# A Minibinder for Staphylococcal Complement Inhibitor

The starting design was a helical minibinder of 94 residues, set against a helical face of staphylococcal complement inhibitor from Staphylococcus aureus. All structures here were modeled, and every effect on binding is a prediction drawn from them rather than a measurement.

Target sequence: STSLPTSNEYQNEKLANELKSLLDELNVNELATGSLNTYYKRTIKISGQKAMYALKSKDFKKMSEAKYQLQKIYNEIDEALKSKY

Starting binder sequence: QAALTRPSYSQLSDEEYDAAEDLFDDLLARGGENMTVGEFARKISKLSPNERWAFAYDLAEISDDPRLEKVRDPDEAVEVGAEVAHRVFAAMNA

The predicted pose of the binder on its target:
Amino acid sequence: STSLPTSNEYQNEKLANELKSLLDELNVNELATGSLNTYYKRTIKISGQKAMYALKSKDFKKMSEAKYQLQKIYNEIDEALKSKY
Amino acid sequence: QAALTRPSYSQLSDEEYDAAEDLFDDLLARGGENMTVGEFARKISKLSPNERWAFAYDLAEISDDPRLEKVRDPDEAVEVGAEVAHRVFAAMNA
Repeated sequence: STSLPTSNEYQNEKLANELKSLLDELNVNELATGSLNTYYKRTIKISGQKAMYALKSKDFKKMSEAKYQLQKIYNEIDEALKSKY
Repeated sequence: QAALTRPSYSQLSDEEYDAAEDLFDDLLARGGENMTVGEFARKISKLSPNERWAFAYDLAEISDDPRLEKVRDPDEAVEVGAEVAHRVFAAMNA
């Protein structure tokens, strides 16, 4: 089919792609927690699993929340590493 | 009373969360998408009461399923946890 997706389908697809991009960074960020306390290690693991479930469900609200949460923990890890080193 | 009081998320130990997360990882690696609700319940039941709470809290965060917020005891955590886990693992491995 050559028809364009509806606005909602387009927004879901765009959000899914953004979330996939964040998930591509998951392994590097998980490794970065190796020198940090267990809060960061556990939080990034759960946030990544939340993101994977949201992506597979294609639920706009779940994907939006998962994206925000994953971005937030990535930023927290970056800030914690700057403080430590 | 311990049996009637669900622990807060922060009252559970790192070891209890580690045990719950080990189960979650094992289920992802060993074909959790093909398990029945009953099979999930049996595996979750092998966790200690506090480990069942940890599993439920992790699963609630992953799924956003409000039924897990209403769980009042570790046996109910197994029953509701199994239903939610069945849905989550079917989706994650599809």

Along the binder's first helix, D14, Y17, E21, F24 and D25 followed target T38, R42, K45 and Q49. From its third helix, I62 nestled among target I46, Q49, K50 and Y53, while D58 and E61 also met I46. On its fifth helix, V88, A91 and M92 gathered around target Y53.

## F40L and R87E

The binder with F40L and R87E was expected to bind more avidly than the starting design. Position 40, in the second helix, had no lasting contact with the target in either form, and position 87, in the fifth, only grazed target Y53. Binder D25 gained a hydrogen bond to target Q49.

Replacing arginine with glutamate may have suited this lysine-rich surface, but the direct contacts explained little, and neither mutation was tried alone. The variant became the incumbent, the design on which further mutations were made.

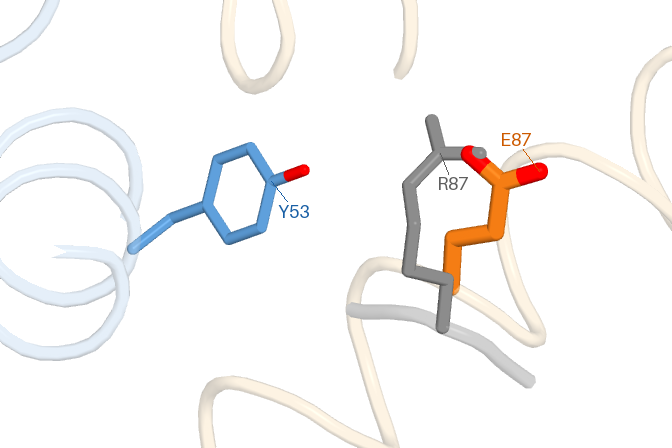
R87E is shown beside target Y53, with the old side chain gray, the new one orange and the target residue blue. Here and below, any dashes link polar atoms that lie close in one sampled model; some don't hold up in repeat predictions, and the text doesn't count them.

## D58V and M92I

With D58V and M92I installed, the design was predicted to be a far inferior binder. In the third helix, V58 scarcely reached target I46, against which the aspartate had rested. In the fifth, M92 had spanned target Q49, M52 and Y53, whereas I92 kept only M52. Binder Y17 also lost target R42, and binder I62 lost target I46. Looser packing probably contributed, and the pair was dropped.

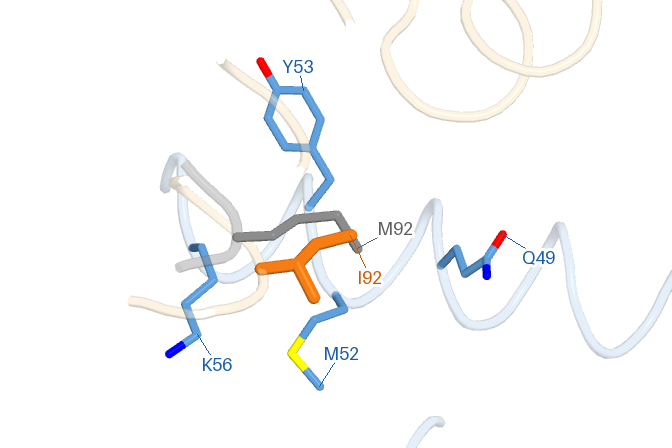
M92I is shown with target Q49, M52, Y53 and K56.

## D64N

Assessed for binding, the D64N variant was computed to be about as strong as the incumbent. Binder D64, in a loop, had formed a salt bridge with target K50 while lying near the like charge of target E65. The neutral asparagine hydrogen-bonded to both, and binder E61 gained a salt bridge with K50. These gains may merely have offset the lost ion pair. The incumbent stood.

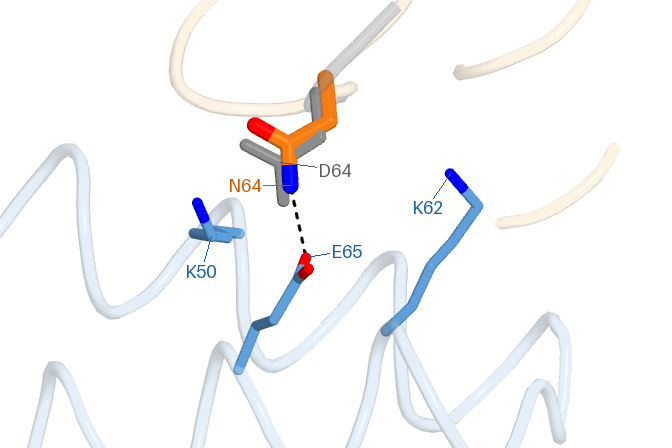
D64N is shown with target K50, K62 and E65.

## M92I

For M92I alone, the prediction in short was probably worse binding. Isoleucine retained target M52 and Y53 but not Q49, while binder Y17 parted from target R42 and binder D25 lost its hydrogen bond to Q49. A side chain branched near the backbone may have fitted this helical site less comfortably than flexible methionine. M92 stayed.

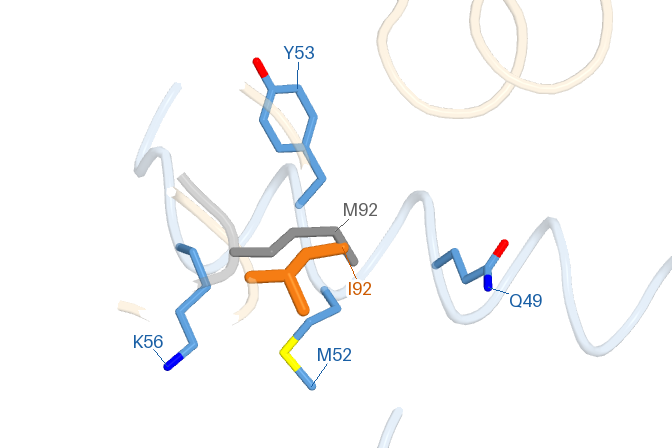
M92I appears among target Q49, M52, Y53 and K56.

## D64G

Making D64G was predicted to improve binding. Glycine gave up the salt bridge with target K50, escaped the repulsion from target E65 and only brushed target K62. Binder E61 formed a salt bridge with K50.

Asparagine had also removed the charge and allowed that pairing, without benefit. Glycine's advantage may therefore have come from its small size or the backbone freedom it lent the loop. D64G was carried forward.

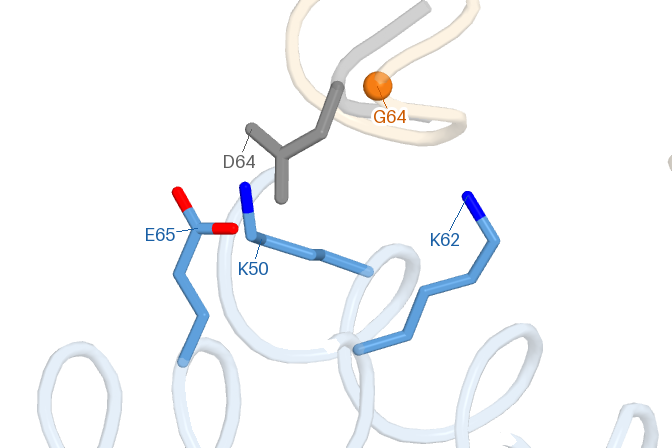
D64G is shown with target K50, K62 and E65.

## Y17L and E21V

The variant with Y17L and E21V was modeled as a slightly stronger binder than the incumbent. On the first helix, L17 lay against target R42 as tyrosine had. V21 surrendered the glutamate's salt bridge with R42, but stayed against target R42 and K45 and added I46. Binder D18 gained a hydrogen bond to target T38 as binder D14 lost its own.

Arginine and lysine have long hydrocarbon stems, which together with the target's I46 plausibly welcomed nonpolar partners. Both mutations entered the incumbent, their separate shares unknown.

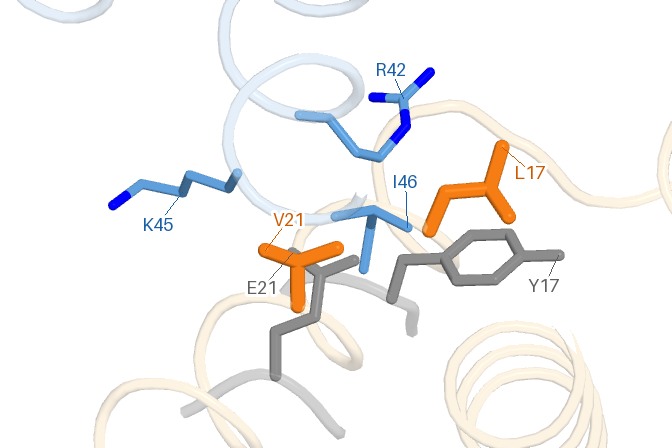
E21V and Y17L are shown with target R42, K45 and I46.

## D58V

The binder with D58V was expected to bind about as avidly as the incumbent. Valine leaned on target I46 as aspartate had, while binder I62 lost I46 and binder S63 lost target Y53. A more hydrophobic residue thus brought no evident advantage and was not kept. Its harmlessness suggested that the earlier large loss depended on M92I or on the older background.

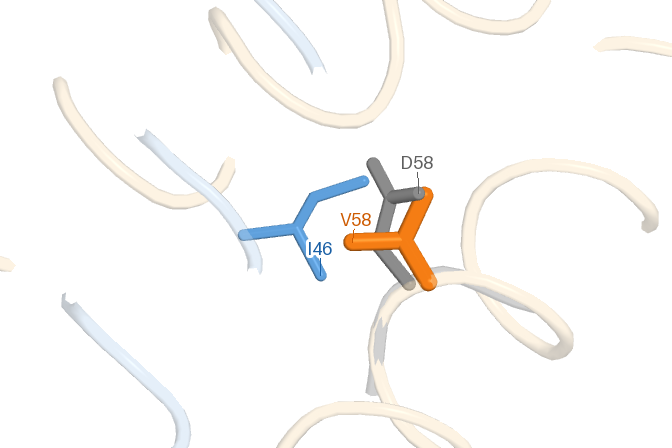
D58V is shown beside target I46.

## D14W and L28N

With D14W and L28N in place, the design was predicted to be a much poorer binder. On the first helix, D14 had touched target T38 and formed a salt bridge with target R42, while L28 had skimmed target Q49. The variant could not be placed reliably on the target, so its contacts offered no explanation. Bulky tryptophan cannot replace an ion pair, and asparagine tends to weaken helices, so either might have contributed. Both were discarded.

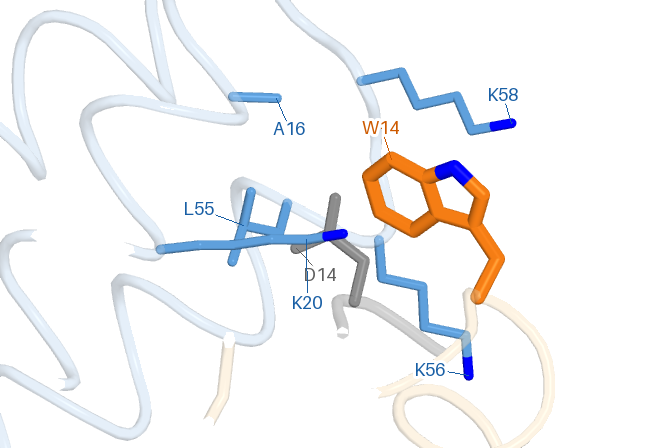
D14W is shown with target A16, K20, L55, K56 and K58, the old binder laid onto the new pose.

## D58V and I62L

The variant combining D58V and I62L was computed to bind far less strongly than the incumbent. V58 still met target I46, but L62 held only target Q49 and Y53, losing isoleucine's contacts with I46 and K50. Since D58V alone had changed little in this same incumbent, the result implicated I62L, at least alongside V58. Leucine and isoleucine differ in branching rather than size, so the site appeared to select for shape. Neither mutation was kept.

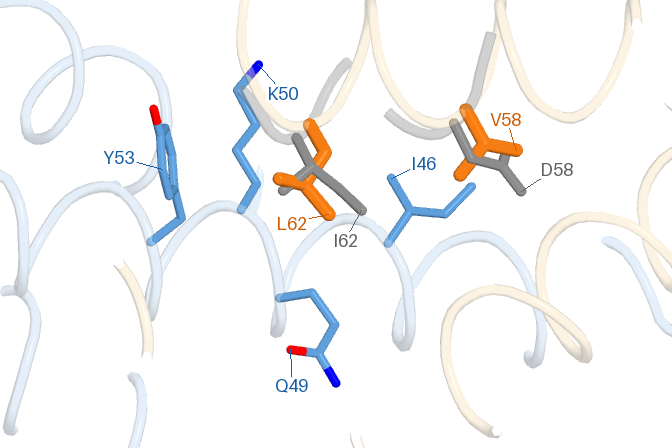
I62L and D58V are shown with target I46, Q49, K50 and Y53.

## D25E and S63T

In brief, the prediction for D25E and S63T was no appreciable change. On the first helix, the longer E25 kept the hydrogen bond to target Q49 but exchanged the salt bridge with target K45 for simple packing. On the third, T63 touched target Y53 and made a backbone hydrogen bond with target K62, just as serine had. These conservative mutations were not carried forward.

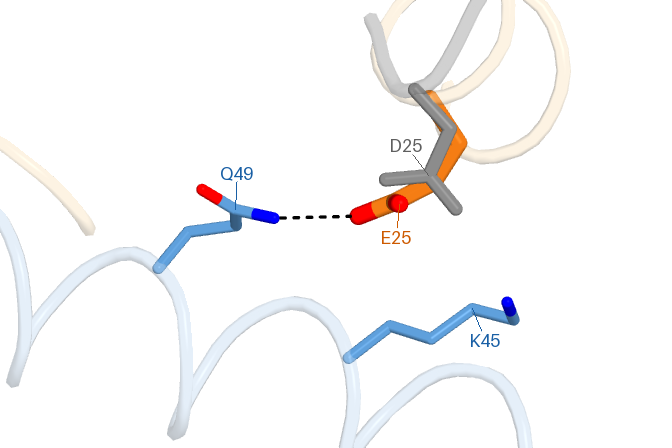
D25E is shown with target K45 and Q49.

## V88M and M92S

Making V88M and M92S together was predicted to compromise binding severely. M88 remained against target Y53, but S92 abandoned methionine's packing with target Q49, M52 and Y53 for a backbone hydrogen bond with target K56. Across the interface, binder D14 and D18 lost contacts with target T38. Redistributing bulk along the fifth helix may have altered how the binder sat. The incumbent was retained.

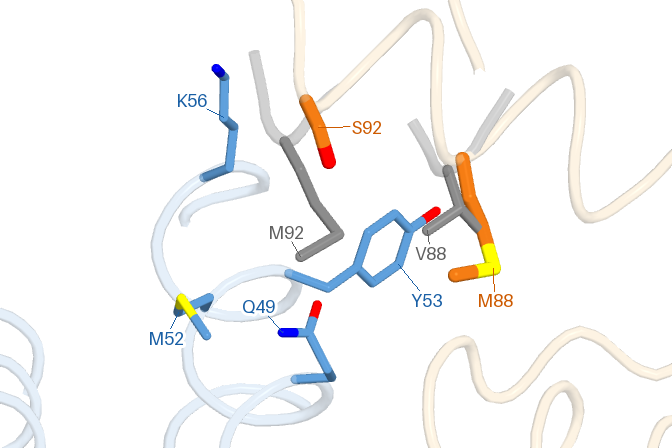
M92S and V88M are shown with target Q49, M52, Y53 and K56.

## M92S

The M92S variant was essentially no different from the incumbent in predicted binding. Serine again traded packing for the backbone hydrogen bond with target K56, while binder D25 and L28 settled against target K45 and Q49, respectively.

Methionine therefore seemed dispensable, and the preceding loss pointed to V88M, alone or in combination with serine. The two variants had similar contacts, which left the size of that loss unexplained. M92S was not adopted.

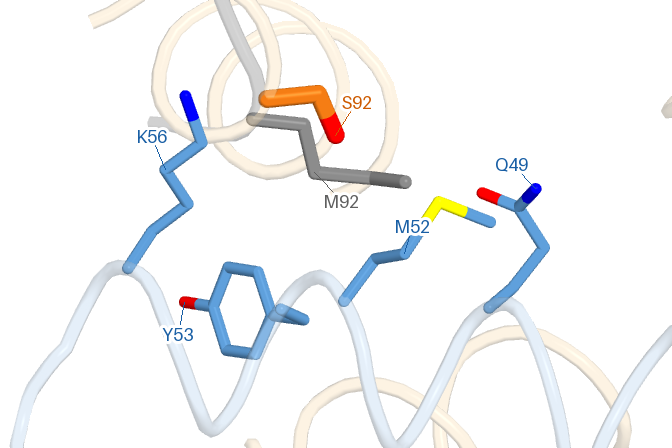
M92S is shown with target Q49, M52, Y53 and K56.

## L28H

The binder with L28H was expected to hold the target about as well as the incumbent did. Where leucine had hardly reached target Q49, histidine hydrogen-bonded to it and lay against both Q49 and M52. However, binder D25 lost its hydrogen bond to Q49, and binder A94 lost its backbone bond to target K56. The new contacts apparently just replaced old ones, and L28 remained.

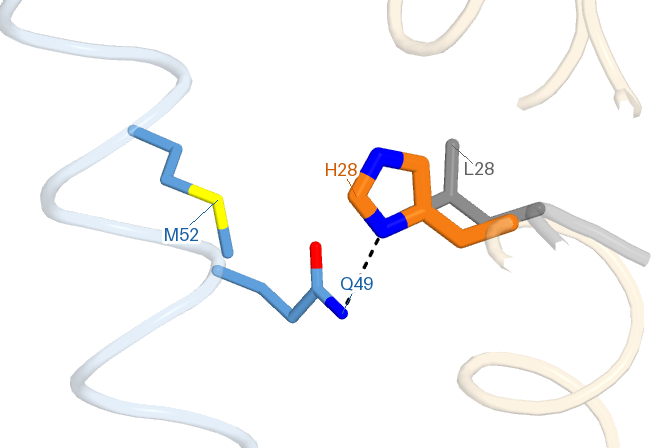
L28H is shown with target Q49 and M52.

## L17K and V21E

With L17K and V21E installed, the design was predicted to be an inferior binder. K17 still lay along target R42 but brought a like charge close to it. E21 recovered the salt bridge with R42 and lost target I46, while binder D14 and D18 lost contacts with target T38. Repulsion and reduced nonpolar contact may have outweighed the restored ion pair. The mutations were set aside.

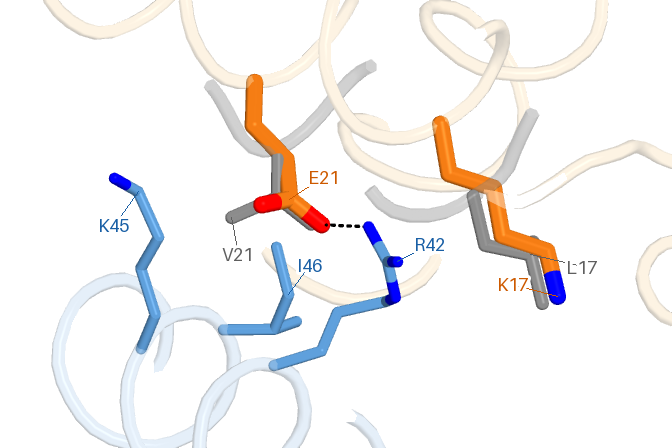
V21E and L17K are shown with target R42, K45 and I46.

## The final design

The best design overall carried Y17L, E21V, F40L, D64G and R87E, and was predicted to bind far better than the start.

Final binder sequence: QAALTRPSYSQLSDEELDAAVDLFDDLLARGGENMTVGELARKISKLSPNERWAFAYDLAEISGDPRLEKVRDPDEAVEVGAEVAHEVFAAMNA

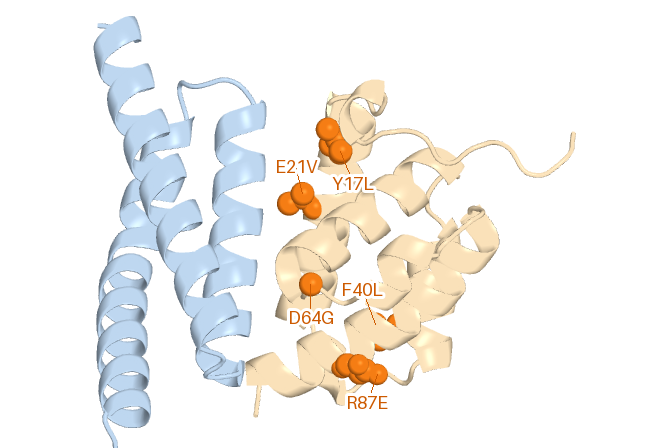
The final complex is shown with the target pale blue, the binder pale orange and the side chains that differ from the start as orange spheres.

## What the target wants from a binder

The predictions favored a nonpolar center bordered by acidic side chains. At the center, binder position 62 was best served by isoleucine, fitted among target I46, Q49, K50 and Y53. Binder F24 covered target Q49, and binder V88, A91 and M92 surrounded target Y53, although serine was tolerated at 92. Aliphatic residues at binder positions 17 and 21 were slightly preferred, as a pair, against target R42, K45 and I46.

At the border, binder D14 and D18 paired with target R42, binder D25 with target K45, and binder E61 with target K50. The models also favored glycine at binder loop position 64, and L40 together with E87, despite their minimal contact with the target.

The predictions argued against several binder combinations: L62 with V58, I92 with V58, M88 with S92, W14 with N28, and K17 with E21. Isoleucine at 92 was probably unfavorable even alone. Added contacts, as with H28, brought no predicted gain when others were lost in exchange.